# Fitting a minibinder to a Streptomyces DUF3151 protein

The binder covers a mostly helical surface of a DUF3151 domain-containing protein from an unclassified Streptomyces, where aromatic and small nonpolar side chains lie among charged ones. Every structure and outcome here is computed, and none is measured.

Target: MAIHQNLLGDVPPTHLPEEPEPRELLASGTPATEVAAKFPASSLPWALLADESFEAGDPVASYAYARTGYHRGLDALRRNGWKGHGPVPWEHEPNRGFLRALHALARAAQAIGETEEYERCSDFLRDSSPTAAQTLG

Starting binder, 68 residues: QSMEEENKEMLKKALRELPRNAPKDVDKEEFLEDFKKDFMDMPEGSTPPLFNLIIETIDEVIEEIKSS

Predicted structure:
Amino acid sequence: MAIHQNLLGDVPPTHLPEEPEPRELLASGTPATEVAAKFPASSLPWALLADESFEAGDPVASYAYARTGYHRGLDALRRNGWKGHGPVPWEHEPNRGFLRALHALARAAQAIGETEEYERCSDFLRDSSPTAAQTLG
Amino acid sequence: QSMEEENKEMLKKALRELPRNAPKDVDKEEFLEDFKKDFMDMPEGSTPPLFNLIIETIDEVIEEIKSS
């Protein structure tokens, strides 16, 4: 029997649906910029593009892409029963696009000096999925 | 060139390329207008300078598309 030990444990988790087309394109090596443009409602390609931009030393572009992926993830969460809070488990693979976008947003915000946004996004990531915060962190 | 100008130029290059990867039946101007929306929903008087830079850069690329 699972025991809920925190506030988020009393709210049912949100599980996003699979997105096989963008997942398959990314797995086959299609560039994230191409997949994001073809499937702009999917969070994962935007999150990966944000990762690539950050690694390339372009934190402003990384911020923009991460914010887009984050908002598309929020749209998807709301369509799937999320009420603005509660668990978004990393263990459920289709949730990872949102969680990666949220992490990328926090990282880019920190790099560009948006300290309050960094702190809010980091707290939100940890509250949504402690596993994601530890894994991506 | 200032750090802000360097960031704007890098972002502009990226934003020229991004809509080129959209499906051919998608209007490139409309694609960028949709992209821009995520930076325009801030409360009045609280728009970060970064959002202004991003919005301005998007608008400049849209104008390039409209002029070409």
């Amino acid at each position: 029997m699972a025991i809920h030990q925190n506030l988020l444990g009393d709210v049912p988790p949100t599980h996003l649906p699979e997105e096989p087309e963008p997942r398959e394109l990314l797995a086959s090596g299609t560039p994230a910029t191409e997949v994001a443009a073809k499937f702009p409602a999917s969070s994962l390609p935007w999150a990966l593009l944000a990762d690539e931009s950050f690694e390339a030393g372009d934190p402003v572009a990384s911020y923009a892409y991460a914010r887009t992926g984050y908002h598309r993830g929020l749209d998807a969460l709301r369509r799937n029963g999320w009420k603005g809070h509660g668990p978004v488990p990393w263990e459920h693979e289709p949730n990872r696009g949102f969680l990666r976008a949220l992490h990328a947003l926090a990282r880019a915000a920190q790099a560009i000096g948006e300290t309050e946004e960094y702190e809010r996004c980091s707290d939100f990531l940890r509250d949504s999925s402690p596993t994601a915060a530890q894994t991506l962190g | 060139q200032s750090m802000e100008e360097e960031n704007k130029e890098m972002l502009k290059k990226a934003l020229r390329e991004l809509p080129r990867n959209a499906p051919k039946d998608v209007d490139k101007e409309e694609f960028l207008e949709d992209f821009k929306k995520d930076f325009m929903d801030m409360p009045e008087g609280s728009t970060p300078p970064l959002f202004n830079l991003i919005i301005e850069t998007i608008d400049e690329v849209i104008e390039e598309i409209k002029s070409s």

Each trial mutates the reference, meaning the best binder so far, initially the starting design.

## Contacts across the binder's three helices

Q: Binder N7 and L11 in helix 1 touch target V60 and A61, and loop residue P23 touches target K38. Is N7Q/L11A/P23Q positive, negative or null for affinity?

A: Strongly negative, by prediction. No reliable complex emerges. Lost nonpolar packing may contribute, but no single mutation can be blamed.

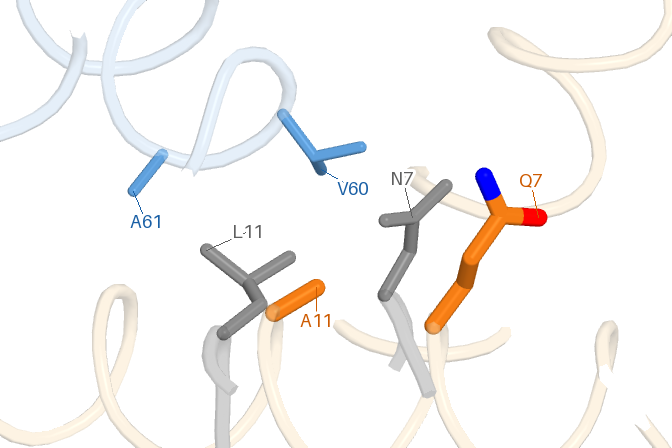
L11A and N7Q beside target V60 and A61, with old side chains gray, new ones orange and target residues blue. Dashes in these pictures mark polar contacts in a single prediction; a bond that most other predictions lack is treated as absent in the text.

Q: Binder M10 touches target D58, while loop residue G45 has no steady partner. D38 in helix 2 meets target R67 and H71 and forms a salt bridge with R72. Does M10K/D38Y/G45P disrupt association?

A: No, predicted association improves, and this becomes the reference. Y38 lies against target T68, H71, R72 and D75, hydrogen bonding to D75 and, through backbone, to H71. K10 only grazes the target, and P45 makes no steady contact. The ring's broader coverage plausibly outweighs the lost salt bridge, though its contribution is not isolated.

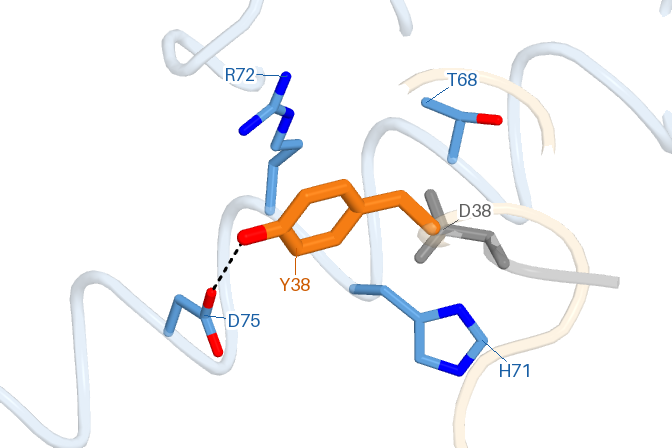
D38Y among target T68, H71, R72 and D75.

Q: Binder N21 touches target E34, F35 spans target W46, A64, Y65 and T68, and F51 meets target Y63 and R67. Would N21D/F35M/F51L tend to improve or spoil binding?

A: It tends to spoil modelled binding badly. D21 moves to target T33, M35 keeps only target W46 and Y65, and L51 disengages. Removing two rings probably costs packing, although the new charge may also matter.

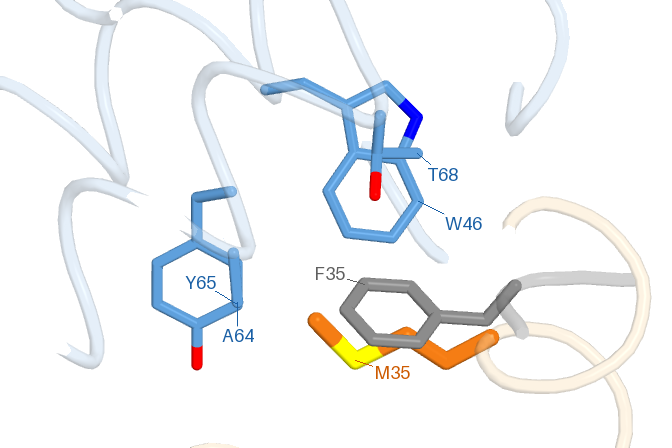
F35M against target W46, A64, Y65 and T68.

Q: Binder N21 ends helix 1 against target E34. How does N21D alone rate for affinity?

A: Strongly negative, as computed. D21 hydrogen bonds to target T33 and still touches E34. Placing two acidic side chains together likely creates repulsion that the new bond cannot repay.

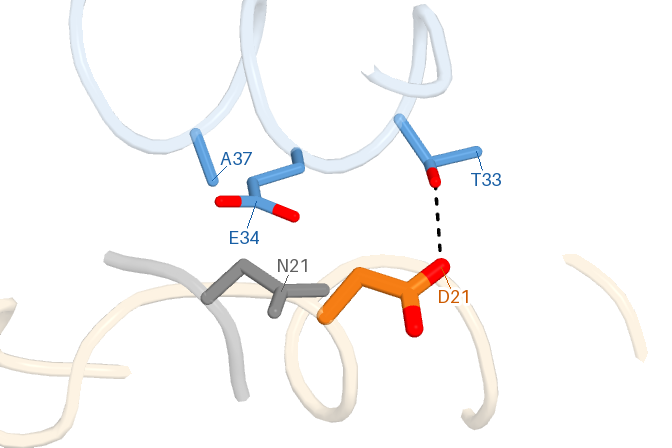
N21D near target T33, E34 and A37.

## Around target Y63 and its helix

Q: Binder S46, in the loop before helix 3, has no steady target contact. Does S46A disrupt association?

A: Yes, severely in the prediction. A46 brushes target Y63, while binder Y38 loses packing against target D75. The local contacts do not explain the drop, but the hydroxyl may help shape the loop.

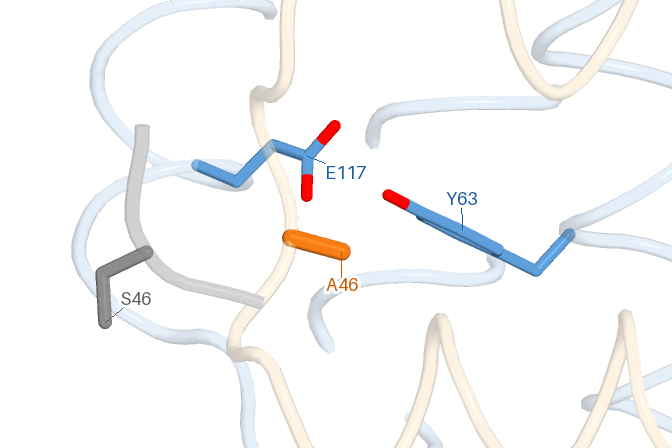
S46A near target Y63 and E117, with the old binder laid onto the new pose.

Q: Binder F51 in helix 3 rests on target Y63 and R67. Should F51E improve or spoil binding?

A: It is expected to spoil it greatly. E51 finds no lasting partner, and the binder shifts. Despite the nearby arginine, this spot apparently favors a broad ring over a complementary charge.

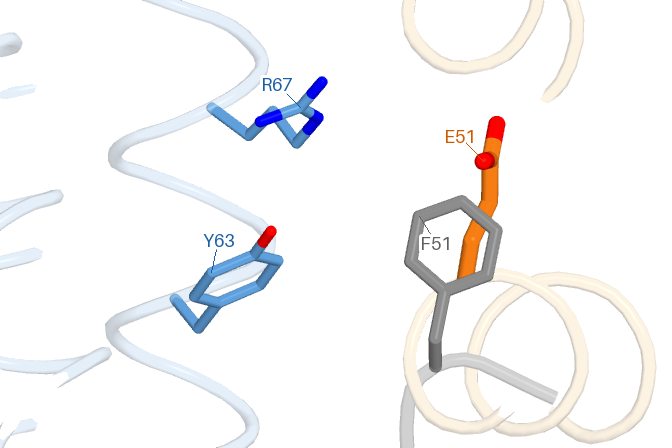
F51E beside target Y63 and R67.

Q: Binder F35 and Y38 cover target W46 and the helix from A64 to D75. Loop residue E44 forms salt bridges with target R67 and R120. Rate F35M/Y38L/E44G for affinity.

A: The prediction is very negative. M35 retains only target W46, L38 loses the tyrosine's hydrogen bonds, and G44 loses contact. Any of these losses could contribute.

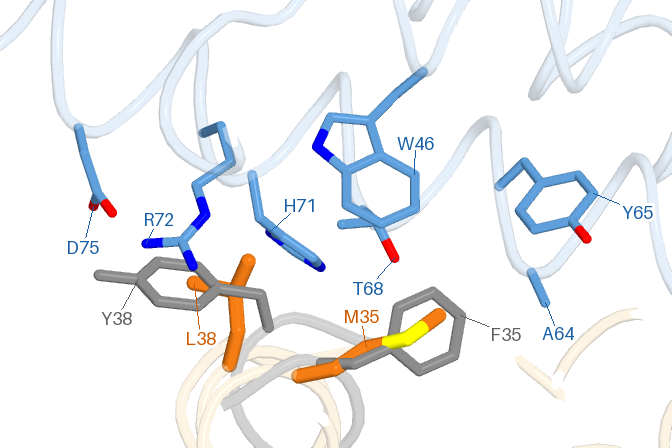
Y38L and F35M facing target W46, Y65, T68, H71 and D75.

Q: Binder L11 touches target A61, L50 touches target V60 and I112, and F51 meets target Y63 and R67. Does L11S/L50H/F51L disrupt association?

A: Yes, modelled association suffers greatly, leaving no dependable placement. Smaller or more polar side chains probably cover this largely nonpolar patch poorly.

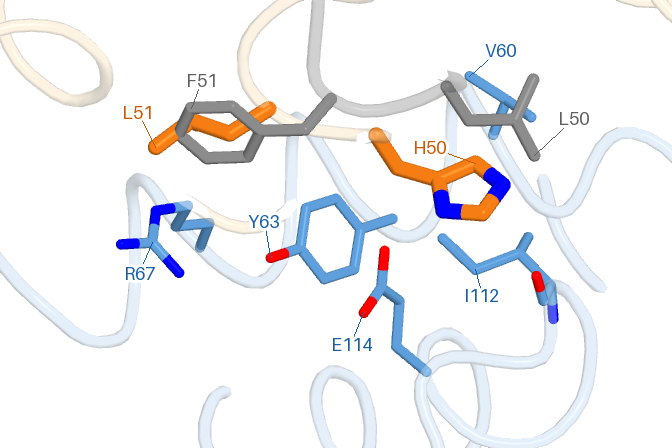
L50H and F51L near target V60, Y63, R67 and I112.

## The target W46 patch and the binder's loops

Q: Binder L18 leans on target W46, A22 grazes target A37, and I54 contacts target V60, Y63 and A64. Is L18D/A22Y/I54F likely to improve or spoil binding?

A: Predicted binding is badly spoiled, and the arrangement becomes uncertain. Burying a charge or crowding the interface with rings could be responsible.

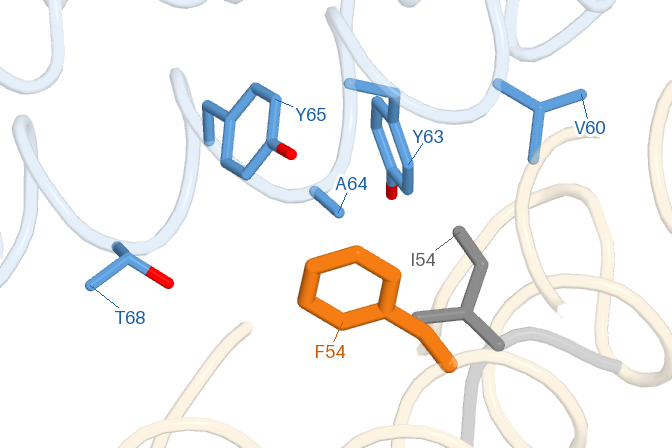
I54F near target V60, Y63 and A64, with the variant laid onto the earlier design's pose.

Q: Binder loop residue T47 has no steady target partner. Is T47S positive, negative or null for affinity?

A: Roughly null, as predicted, so the reference keeps T47. Serine also makes no steady contact, suggesting that threonine's methyl group matters little here.

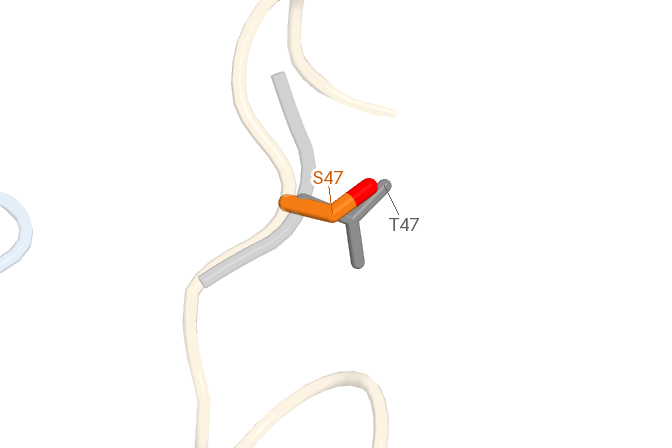
T47S, with no target residue close enough to draw.

Q: Binder L18 touches target W46, F39 in helix 2 contacts target Y63, A64 and R67, and E44 pairs with target R67 and R120. Does L18V/F39L/E44Q disrupt association?

A: Yes, the computed disruption is large, with no trustworthy complex. Reduced nonpolar reach and the lost charge are both plausible causes.

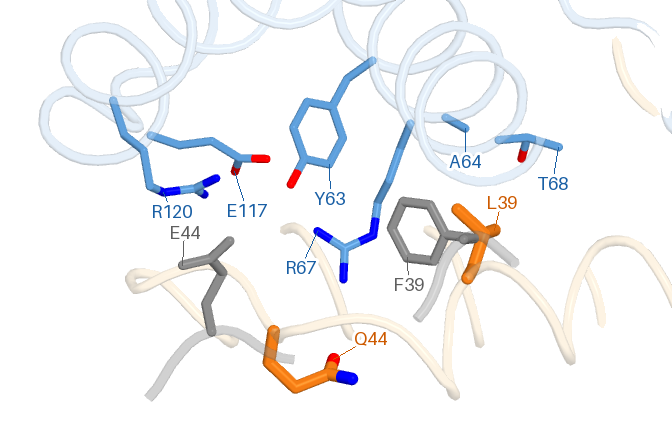
F39L and E44Q beside target Y63, R67, E117 and R120.

## Binder helix 2 and its neighbors

Q: Binder D34 skims target R72, F39 covers target Y63, A64 and R67, and L50 meets target V60 and I112. Would D34P/F39L/L50F help or spoil binding?

A: It is predicted to spoil it severely, and the contacts cannot be assigned. Proline may distort helix 2, while the other mutations may upset the fit.

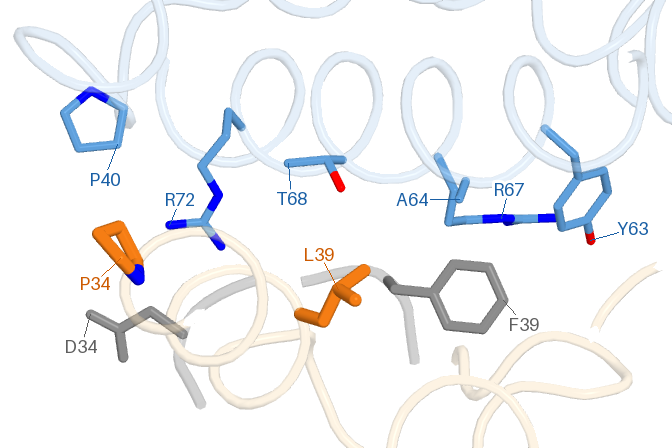
F39L and D34P near target P40, Y63, R67 and R72.

Q: Binder F31 lies against target A37 and P40. Rate F31N for affinity.

A: Sharply negative in the model, with no convincing bound position. Alanine and proline offer a nonpolar surface that a short polar amide presumably covers poorly.

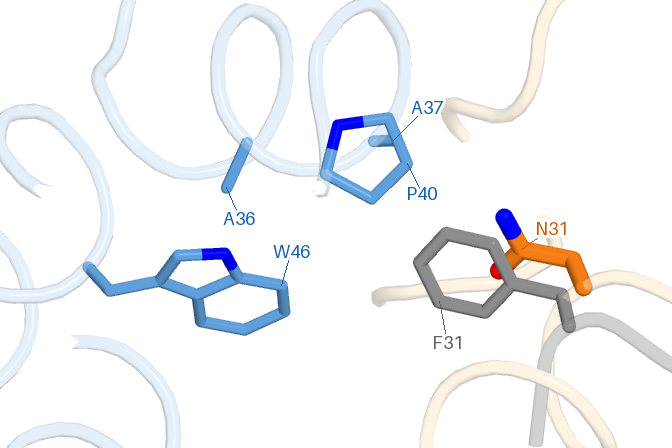
F31N beside target A36, A37, P40 and W46.

Q: Binder A22 brushes target A37, while Y38 and F39 line the target helix from Y63 to D75. Does A22P/Y38L/F39V disrupt association?

A: Yes, predicted association falls steeply and the placement is unresolved. Losing adjacent rings may strip away packing, though proline could also reshape the loop.

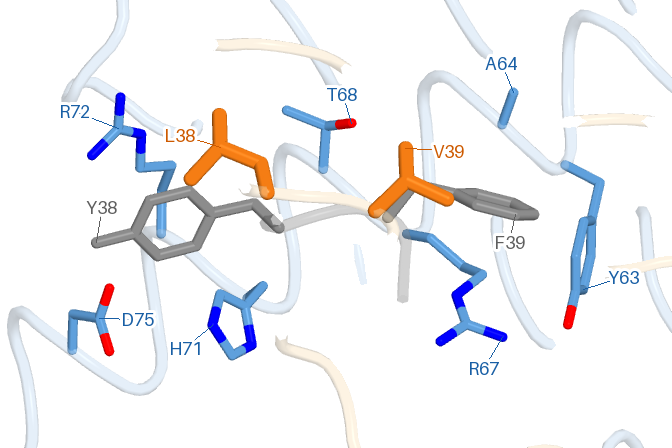
Y38L and F39V along target Y63, R67, H71 and D75.

Q: Binder F35 spans target W46, A64, Y65 and T68. Does F35L tend to improve or spoil binding?

A: It spoils computed binding greatly. L35 reaches only target W46. Like methionine, leucine seems unable to bridge the whole pocket, so being hydrophobic is probably not enough.

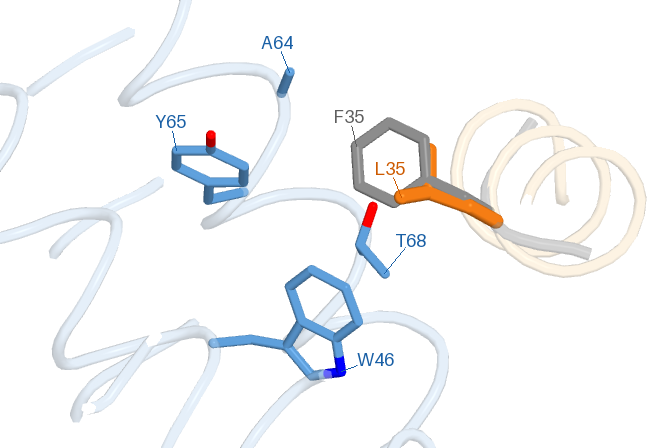
F35L among target W46, A64, Y65 and T68.

Q: Binder L18 in helix 1 rests on target W46. How does L18Y rate for affinity?

A: Heavily negative, by prediction, with no reliable arrangement. Tyrosine may be too bulky. The earlier aspartate and valine variants, though never tested alone, also fit a preference for leucine's shape.

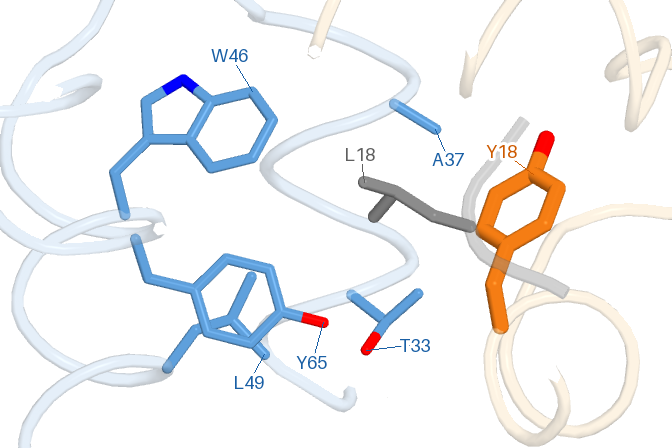
L18Y near target T33, A37, W46, L49 and Y65.

Q: Binder K10 grazes target G57 and D58, F39 covers target Y63, A64 and R67, and loop residue D41 makes backbone hydrogen bonds with target R67 and H71. Does K10R/F39W/D41E disrupt association?

A: Yes, modelled association is much worse. R10 hydrogen bonds to target G57 and W39 to target T68, but E41 detaches and binder F31, F35 and Y38 each lose contact in places. The new bonds apparently cannot offset a poorer overall fit.

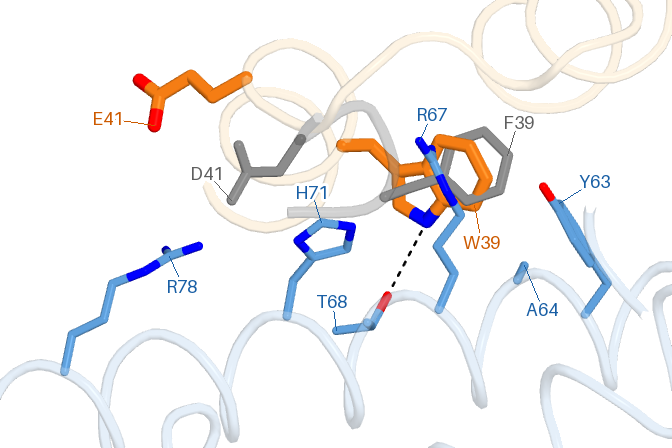
F39W and D41E beside target Y63, R67, T68 and H71.

Q: Binder K10 skims target G57 and D58, A22 skims target A37, and Y38 hydrogen bonds with target H71 and D75. Should K10Q/A22P/Y38W improve or spoil binding?

A: It is expected to spoil it badly, and no credible complex results. Tryptophan is larger and lacks tyrosine's hydroxyl, but the accompanying mutations may share responsibility.

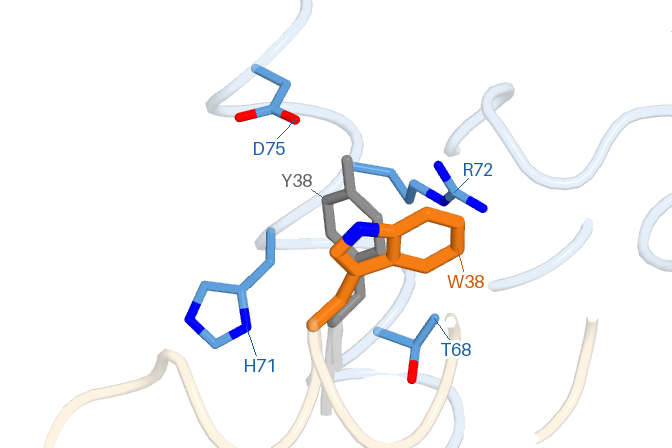
Y38W near target T68, H71, R72 and D75, with the variant laid onto the earlier design's pose.

## The start of binder helix 3

Q: Binder P49 has no steady target contact. Is P49E positive, negative or null for affinity?

A: Positive, as predicted, and it joins the reference. E49 also lacks a steady partner, but the preceding loop changes. Binder M42 and P43 gain backbone hydrogen bonds with target H71 and R67, respectively, and P43 touches target R120. Binder E44 loses its salt bridges along with its closeness to the like-charged target E117. The benefit is probably indirect, through a reseated loop.

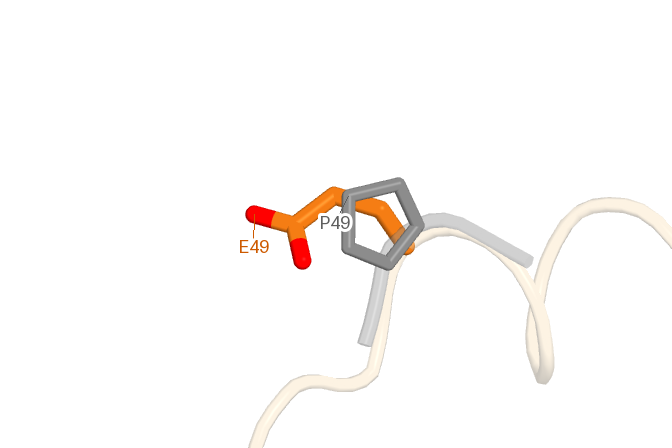
P49E, with no target residue close enough to draw.

## The whole interface

The best design carries M10K, D38Y, G45P and P49E: QSMEEENKEKLKKALRELPRNAPKDVDKEEFLEDFKKYFMDMPEPSTPELFNLIIETIDEVIEEIKSS

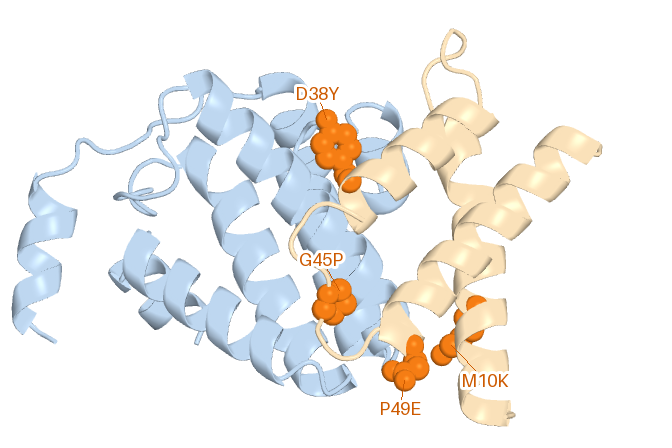
The final complex, with the target pale blue, the binder pale orange and side chains that differ from the start as orange spheres.

The predictions favor an aromatic face on binder helix 2: F31 against target A37 and P40, F35 in the pocket by target W46, and F39 against target Y63, A64 and R67. Binder Y38 adds a ring that can hydrogen bond to target D75. Support for positions 38 and 39 comes only from combined mutations.

Around that face, they favor binder L18 on target W46, F51 on target R67, and aliphatic L11, L50 and I54 around target V60 and A61. They also prefer neutral N21 beside target E34, glutamate over proline at binder position 49, and serine at 46, in a loop that finally hydrogen bonds to target E114.

They argue against shrinking the contacting rings, putting tyrosine at binder position 18, making nonpolar contacts polar, or placing an acid beside target E34.